Scientist: What stands out on this target is a glutamate on a helix, an exposed negative charge beside greasier neighbours. The target is a bacterial YdhG-like domain-containing protein, and the binder is a nanobody.

Target: MAELKTKASAESLDEFLGSLIEKRAHESRILLELFAQYTQVPPKVWGGKMIGFGQYHYRYDSGREGDWFVTGFAPARARLSIYIMPGFESLQPLLQKLGKHKTGSSCLYINKLQDVDLEVLGQIIAESCAIMSQRYESIEI
Starting nanobody: DVQLQESGGGLVQAGGSLRLSCAASGSFLSFYVVGWWRQAPGKEREFVARISRSGNIHLADSVKGRFTISIDSAENTLALQMNRLKPEDTAVYYCFAITWDKYWGQGTQVTVSS

Predicted starting complex, target first:
Amino acid sequence: MAELKTKASAESLDEFLGSLIEKRAHESRILLELFAQYTQVPPKVWGGKMIGFGQYHYRYDSGREGDWFVTGFAPARARLSIYIMPGFESLQPLLQKLGKHKTGSSCLYINKLQDVDLEVLGQIIAESCAIMSQRYESIEI
Amino acid sequence: DVQLQESGGGLVQAGGSLRLSCAASGSFLSFYVVGWWRQAPGKEREFVARISRSGNIHLADSVKGRFTISIDSAENTLALQMNRLKPEDTAVYYCFAITWDKYWGQGTQVTVSS
């Protein structure tokens, strides 16, 4: 198969926020505003559980291809996931200033927004978008 | 669908001031971010300033200290106060707004003569 099937959902943003407990809905409204500021593109709901910004096309050596968001977040009961698709190799100085967090390969994990500096988080988002724009020709951000 | 309309552009001498306004068909408080970009002839569109619904402001380095952005929620207008204008500020200025989509105005010309 040449294309992954995960795509932006038609679910309205209001329906998504209404499905969250109040703590996560409140934090998600803050993140929506933050991401809009630093990506300058509108949000879309992906897979019914992720809010993504921008879009790029990928093609693997196997021939699998698809579209994905450039950056975004997913609120969960245990923590917030922030998707930083290029990873964190070049972002270490900003991570040192961010506050309490953990990282996976393309995910930044935050227990609660009050643990982090939102301006630094915004700079991480902006730098991630710049890196993605250098890597992908067919990118919308 | 959101409609944005800029006004206040014109010709001004270097060192002068100009105030741009943007009116929207919907409430500015319903947008996550609103702001201004500009485009000089033959150049790519350039960010100028933005303000979030919660009042967080960002300005391009080239305009810091000279430009001020604000929302007048009572009049439902977005404003860009431009002071100490330079010939390099000559461009078409576009209002933008972001919610579930991104909206642009038609643009207003600002010309700064030496």
């Amino acid at each position: 198969m040449a294309e992954l099937k995960t795509k932006a959902s038609a679910e309205s943003l209001d329906e998504f926020l209404g499905s969250l407990i109040e703590k996560r809905a409140h934090e998600s409204r803050i993140l929506l505003e933050l991401f809009a500021q630093y990506t300058q593109v509108p949000p879309k709901v992906w897979g019914g559980k992720m809010i993504g910004f921008g879009q790029y096309h990928y093609r693997y050596d196997s021939g699998r291809e698809g579209d994905w968001f450039v950056t975004g977040f997913a609120p969960a009961r245990a923590r917030l996931s922030i998707y930083i698709m290029p990873g964190f190799e070049s972002l270490q100085p900003l991570l040192q200033k961010l506050g309490k967090h953990k990282t996976g390969s393309s995910c930044l994990y935050i227990n609660k927004l009050q643990d982090v500096d939102l301006e630094v988080l915004g700079q991480i988002i902006a730098e991630s978008c710049a890196i993605m724009s250098q890597r992908y020709e067919s990118i919308e951000i | 669908d959101v409609q944005l309309q800029e006004s206040g552009g014109g010709l001004v001498q270097a060192g002068g001031s100009l105030r741009l306004s943007c009116a929207a068909s919907g409430s500015f408080l319903s947008f996550y971010v609103v702001g201004w970009w500009r485009q000089a002839p033959g150049k790519e569109r350039e960010f100028v300033a933005r303000i979030s619904r919660s009042g967080n402001i960002h300005l391009a380095d080239s305009v810091k200290g000279r430009f001020t952005i604000s929302i007048d929620s009572a009049e439902n207008t977005l404003a860009l106060q431009m002071n100490r204008l330079k010939p390099e500020d000559t461009a078409v200025y576009y209002c933008f707004a972001i919610t579930w989509d991104k909206y642009w105005g038609q643009g207003t010309q600002v010309t700064v003569s030496s």

Numbers run sequentially along each chain as shown, so they aren't a standard antibody scheme. How does the starting design meet that glutamate?

Colleague: It is the target's E33, and two CDR2 serines of the binder reach it. S52 hydrogen-bonds to it, and S54 does so through both side chain and backbone. Nearby, binder Y32 and V33 in CDR1 lie against the target's helix around L32 and A36, R50 reaches the backbone of Q37, and CDR3 covers the loop from Q40 to P43. No laboratory measurement supports any of this: the structures and the binding outcomes are all computed.

Scientist: Trial 1 is N56->V + W100->Y. N56, in CDR2, only grazes the target's Q37, and W100, in CDR3, only grazes P42 and P43. What happens?

Colleague: Predicted affinity is higher, so both changes carry forward. V56 now rests against Q37, while Y100 leaves the prolines and settles on the target's S9 and A10. Two loose contacts become closer ones, which probably helps, but the pair was changed together and the gain can't be divided.

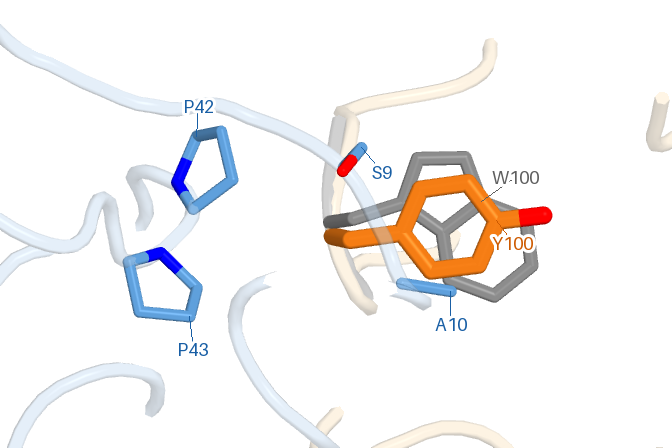
Close-up of W100->Y, with the old side chain in gray, the new one in orange and target residues S9, A10, P42 and P43 in blue. Dashes in these pictures mark polar contacts in a single prediction; only those that persist from model to model count as bonds in the text.

Scientist: Trial 2 keeps those and makes one change, T99->N, next door in CDR3. T99 has only a faint contact with the target's P42 and P43. Does a larger polar side chain matter there?

Colleague: It comes out ahead in the prediction, and N99 joins the parent. N99 itself touches the prolines as lightly as T99 did. The visible difference is at binder K102, which now also lies against P42. The benefit may therefore be indirect, through the loop, though the contacts don't prove it.

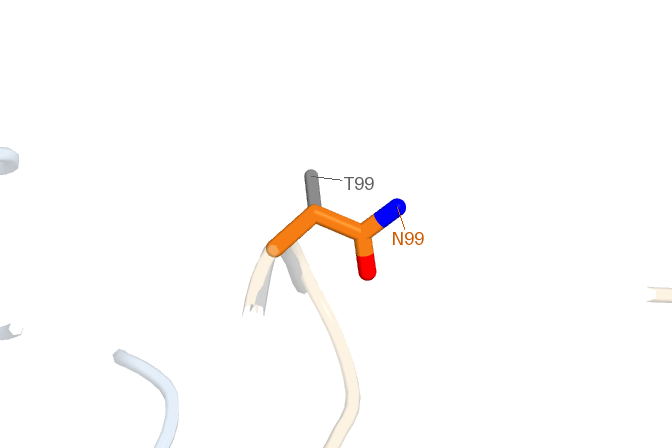
Close-up of T99->N, where no target residue is close enough to be drawn.

Scientist: Trial 3 is Y32->W + R50->K + D101->E. Each swap keeps the general character: aromatic for aromatic in CDR1, positive for positive in CDR2, negative for negative in CDR3. Does the parent improve?

Colleague: No, predicted affinity is lower, and the parent stays. W32 still covers L32, E33 and A36 and adds P43. K50 keeps the bond to the backbone of Q37, and E101 makes only slight contact. The one listed loss is S52's packing on Q37. That is thin evidence, so I can't say which of the three changes does the harm.

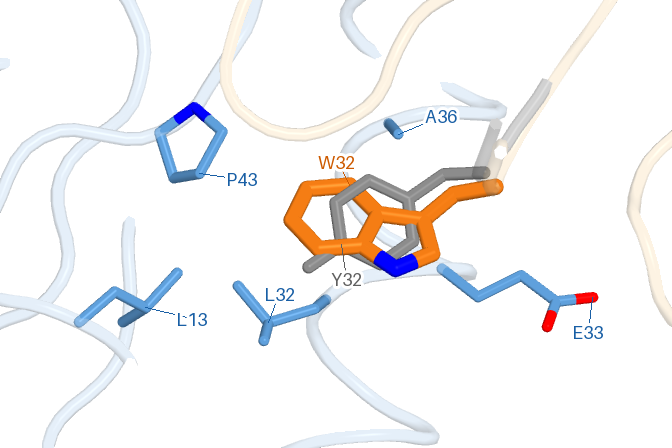
Close-up of Y32->W, with target residues L13, L32, E33, A36 and P43 drawn.

Scientist: Trial 4 is V34->S + D101->G. V34 is a CDR1 residue with no steady contact to the target, and D101 just brushes P42. How does it fare?

Colleague: It comes out behind in the prediction, so neither change is kept. The two altered positions touch the target no differently than before. The losses are elsewhere: binder H58 gives up its hydrogen bond and packing on Y38, and K102 no longer lies against P42. Perhaps the loops shift a little, but the contacts don't show why.

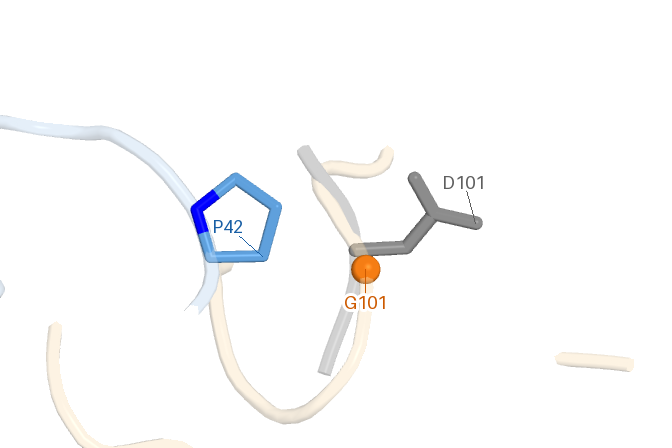
Close-up of D101->G, with target residue P42 drawn.

Scientist: Trial 5 is S52->H + I98->Y. S52 bonds to E33 and lies on Q37, while I98, in CDR3, fills in against Q40, V41 and P42. Both replacements are bigger. Do they fit?

Colleague: Predicted affinity is far lower, and the parent is unchanged. The model doesn't settle on a trustworthy complex, so there are no new contacts to read. Both side chains already sit in close contact, so added bulk is a likely problem, but the trial can't tell us which one matters more.

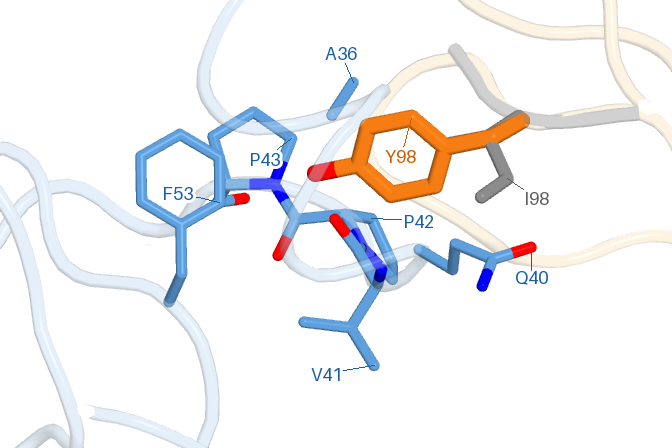
Close-up of I98->Y, laid onto the earlier design's pose, with target residues including A36, Q40, V41 and P42 drawn.

Scientist: Trial 6 is L29->S alone. L29 is in CDR1 and has no steady contact with the target. Does swapping a greasy side chain for a small polar one change anything?

Colleague: Yes, it comes out behind in the prediction, and L29 stays. S29 doesn't touch the target either. What disappears is the hydrogen bond between binder H58 and the target's Y38. Any effect must be indirect, and the contacts don't explain how it arises.

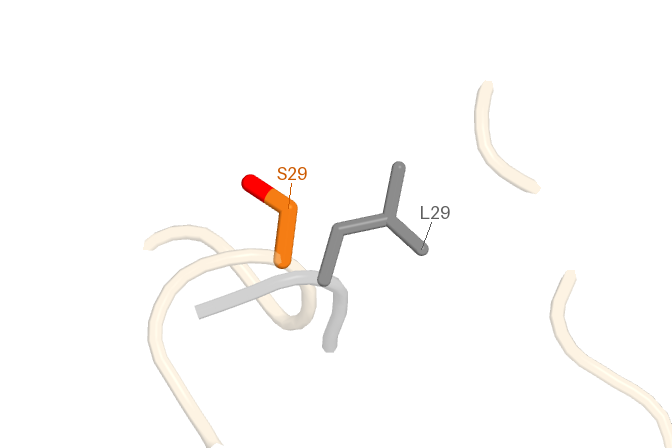
Close-up of L29->S, where no target residue is close enough to be drawn.

Scientist: Trial 7 has L29->S again, now with V34->S and R53->M. R53 is in CDR2 and only skims E33. What does the trio do?

Colleague: Predicted affinity is higher, and all three changes enter the parent. Yet the direct contacts look the same: S29 and S34 stay clear of the target, and M53 skims E33 as R53 did. Since L29->S alone falls behind, the gain depends on the company it keeps. Whether V34->S, R53->M or the combination supplies it is unresolved.

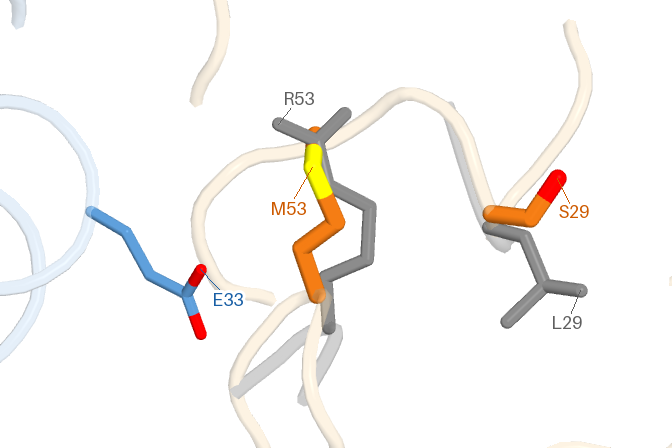
Close-up of R53->M and L29->S, with target residue E33 drawn.

Scientist: Trial 8 is I98->V + D101->G, both in CDR3. The first trims a greasy side chain that sits on Q40, V41 and P42. The second removes a charged one near P42. What now?

Colleague: It comes out ahead in the prediction, so V98 and G101 are carried forward. V98 keeps all three of the old contacts despite being smaller. Binder F96 and K102 also now lie against Q40. A closer fit of CDR3 on this loop is a reasonable inference, but the credit belongs to the pair.

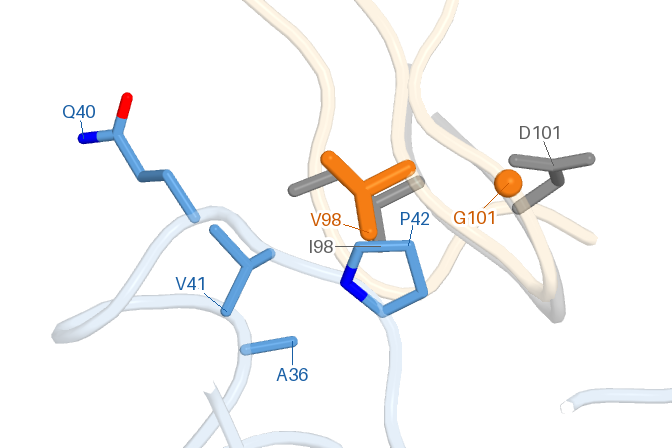
Close-up of I98->V and D101->G, with target residues A36, Q40, V41 and P42 drawn.

Scientist: Trial 9 returns to the glutamate with S54->E. S54 holds E33 by side chain and backbone. What does an acid do there?

Colleague: Predicted affinity is far lower, and S54 stays. E54 still lies against E33, but both hydrogen bonds are gone and two negative charges now sit close together. Repulsion is the likely reason, and with only one change made, the loss belongs to this position.

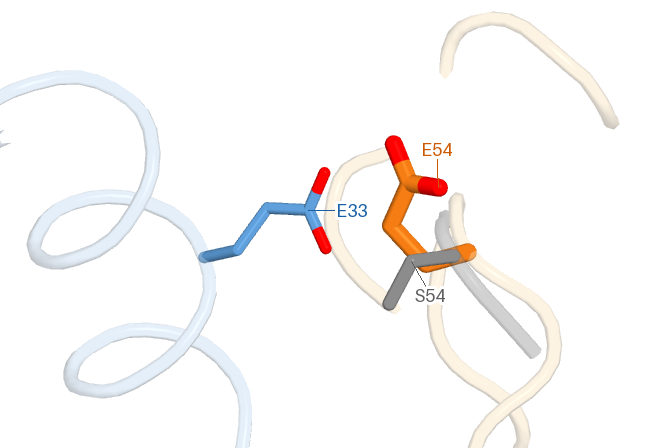
Close-up of S54->E, with target residue E33 drawn.

Scientist: Trial 10 is Y100->L. In the parent, Y100 covers the target's S9, A10 and L13. Can a greasy side chain without the ring do the job?

Colleague: About as well: predicted affinity is level with the parent, which stays as it is. L100 keeps A10 but loses the packing on S9 and L13. Its greasy character may make up for the smaller footprint.

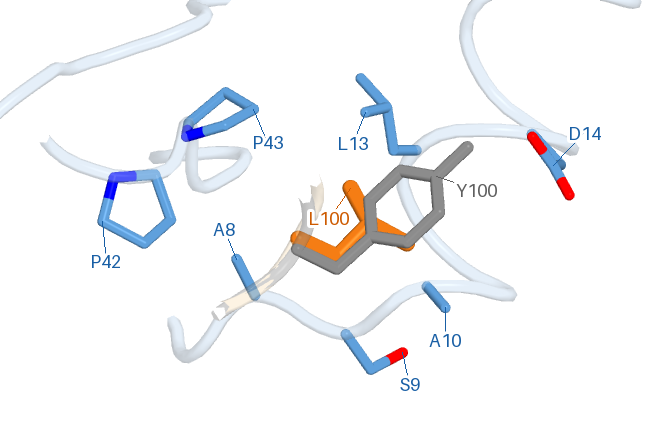
Close-up of Y100->L, with target residues including S9, A10, L13 and P42 drawn.

Scientist: Trial 11 is R50->Q + G101->T. R50 bonds to the backbone of Q37 and lies along its side chain. Is the positive charge needed?

Colleague: Perhaps not, since the prediction shows no real difference, though the parent is kept. Q50 still bonds to the backbone of Q37 and adds a bond to Q40. T101 only brushes P42, as G101 did. Binder W37 gains packing on Q40 while V33 loses its packing on Q37, so the exchange looks roughly even.

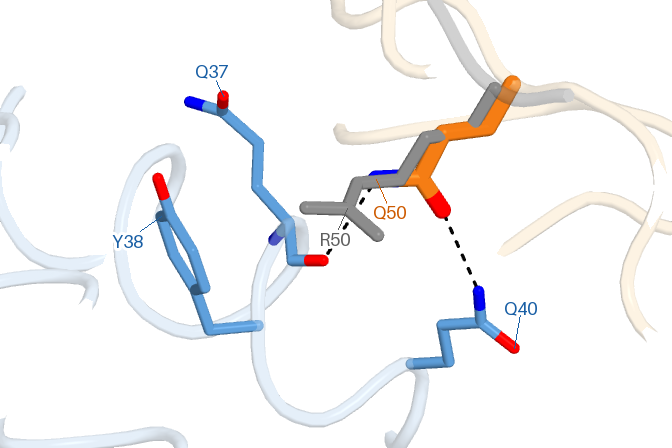
Close-up of R50->Q, with target residues Q37, Y38 and Q40 drawn.

Scientist: Trial 12 is Y32->G + V56->E. Y32 covers L32, A36 and P43, and V56 rests on Q37. What follows from removing one side chain and charging the other?

Colleague: It comes out far behind in the prediction, and the parent stands. No reliable complex emerges. Glycine has no side chain to cover that greasy patch, which probably hurts, but E56 arrives at the same time and may share the blame.

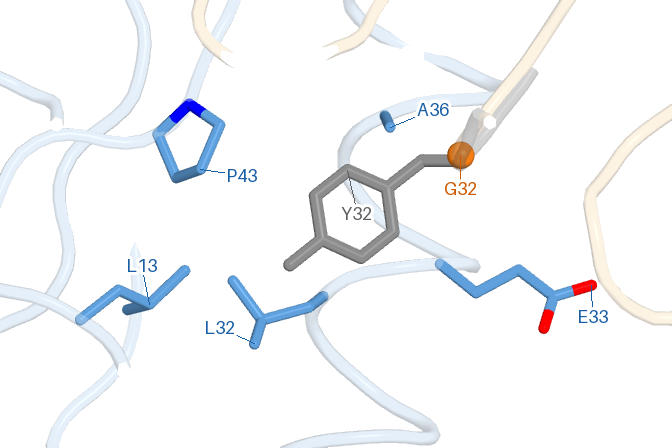
Close-up of Y32->G, laid onto the earlier design's pose, with target residues L13, L32, E33, A36 and P43 drawn.

Scientist: Trial 13 is Y32->R + S52->R. This puts two positive charges near the negative E33. Does the attraction pay?

Colleague: Not here: predicted affinity is far lower, and neither arginine is kept. Again the model gives no dependable pose. Opposite charge alone evidently doesn't make up for replacing the aromatic ring at 32 and the small serine at 52, though their separate costs are unknown.

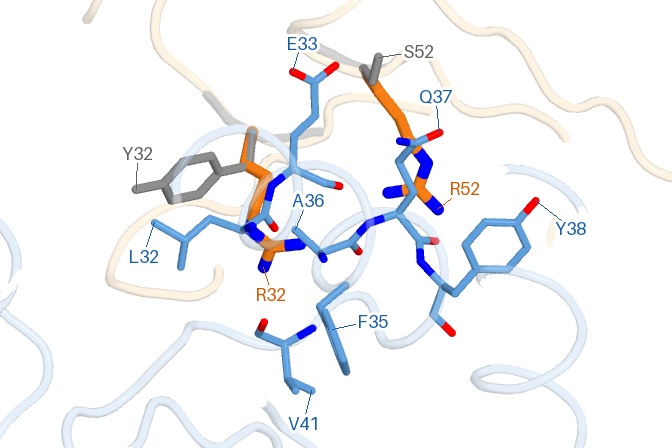
Close-up of Y32->R and S52->R, laid onto the earlier design's pose, with target residues including L32, E33, A36 and Q37 drawn.

Scientist: Trial 14 is Y100->E, the same CDR3 position that took leucine. What does a charged side chain do?

Colleague: It comes out behind in the prediction, so Y100 remains. E100 gives up the packing on S9, A10 and L13 and only grazes L13 and P42. Binder M53 now lies against E33, without rescuing the result. A charge is probably poorly suited to the greasy surface of A10 and L13.

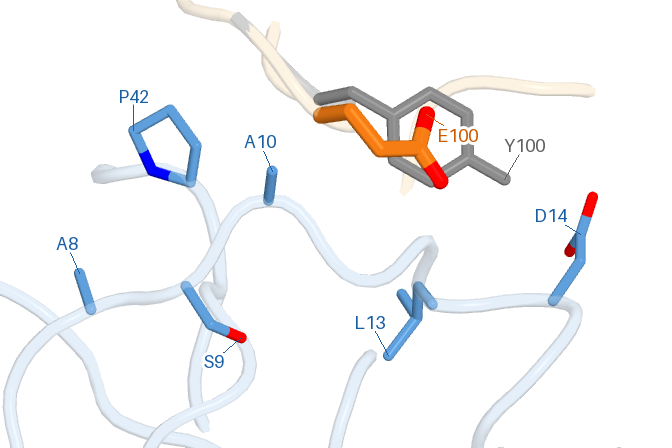
Close-up of Y100->E, with target residues including S9, A10, L13 and P42 drawn.

Scientist: Trial 15 is Y100->Q, which is polar but uncharged. Is charge the whole problem?

Colleague: Apparently not, because predicted affinity is lower here too, and the parent holds. Q100 also just grazes L13 and P42. M53 gains a backbone hydrogen bond to E33, but that isn't enough. Polarity itself seems a poor match for this patch.

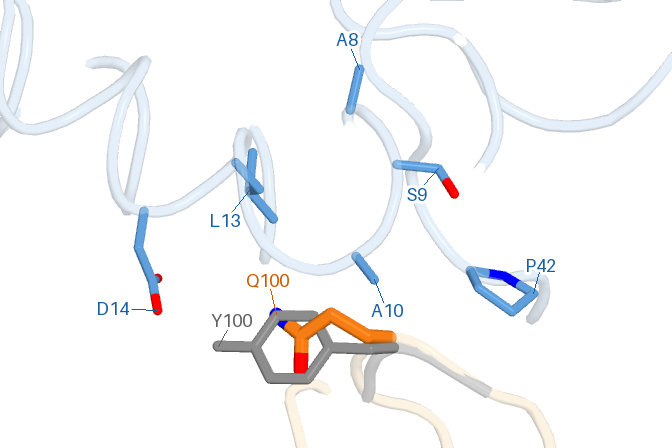
Close-up of Y100->Q, with target residues including S9, A10, L13 and P42 drawn.

Scientist: Trial 16 is R50->Y + F96->L + K102->Q. R50 bonds to the backbone of Q37, F96 lies on Q40, and K102 bonds to the backbone of Q40 while lying on Q40 and P42. What happens when all three change?

Colleague: It comes out far behind in the prediction, and none is adopted. There is no trustworthy pose. Three contacting residues change at once, so the loss can't be pinned on any one of them.

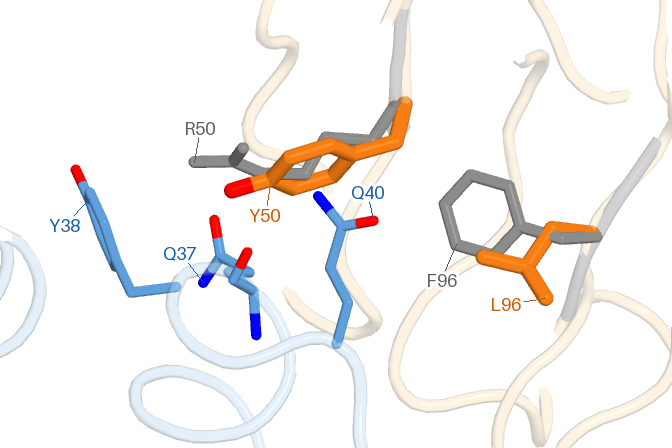
Close-up of R50->Y and F96->L, laid onto the earlier design's pose, with target residues Q37, Y38 and Q40 drawn.

Scientist: Which design leads overall, then?

Colleague: The parent set in trial 8, which is predicted to bind far better than the start. It carries L29->S, V34->S, R53->M, N56->V, I98->V, T99->N, W100->Y and D101->G.

Final nanobody: DVQLQESGGGLVQAGGSLRLSCAASGSFSSFYVSGWWRQAPGKEREFVARISMSGVIHLADSVKGRFTISIDSAENTLALQMNRLKPEDTAVYYCFAVNYGKYWGQGTQVTVSS

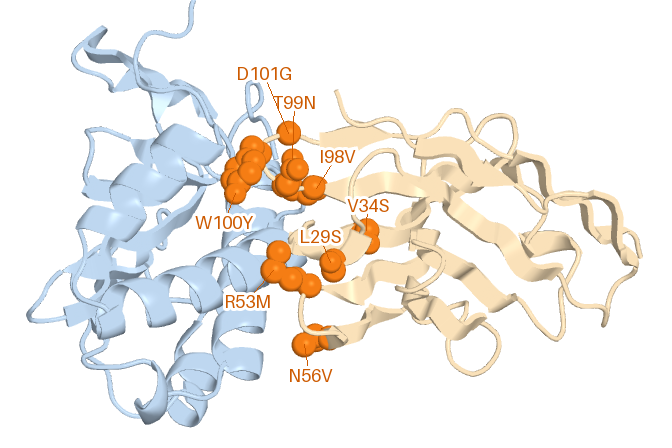
The whole final complex, with the target in pale blue, the binder in pale orange and the side chains that differ from the start as orange spheres.

Scientist: So what does this target want from a binder?

Colleague: Around E33, the predictions favor small side chains that can hydrogen-bond: serine at 52 and 54. An acid at 54 is the clearest thing to avoid. Histidine or arginine at 52 fares badly too, though always alongside another change.

For the greasy patch of L32, A36 and P43, they favor an aromatic at 32. Tyrosine is the safe choice, tryptophan keeps the contacts but sits in a losing trio, and glycine and arginine appear only in failed pairs. At 100, facing A10 and L13, tyrosine or leucine serves, while glutamate and glutamine cost affinity in single changes.

At 50, a long polar side chain that reaches the backbone of Q37 seems to be what counts, and arginine or glutamine manages it. Along the Q40 to P42 loop, a compact greasy residue suits 98, with K102 and F96 beside it. At 56, valine sits in the best design, and glutamate appears only in a failed pair.

Finally, positions that never touch the target still matter. L29->S loses alone yet belongs to a winning trio, and D101->G falls behind in one pair and comes out ahead in another. Such changes are worth judging in context.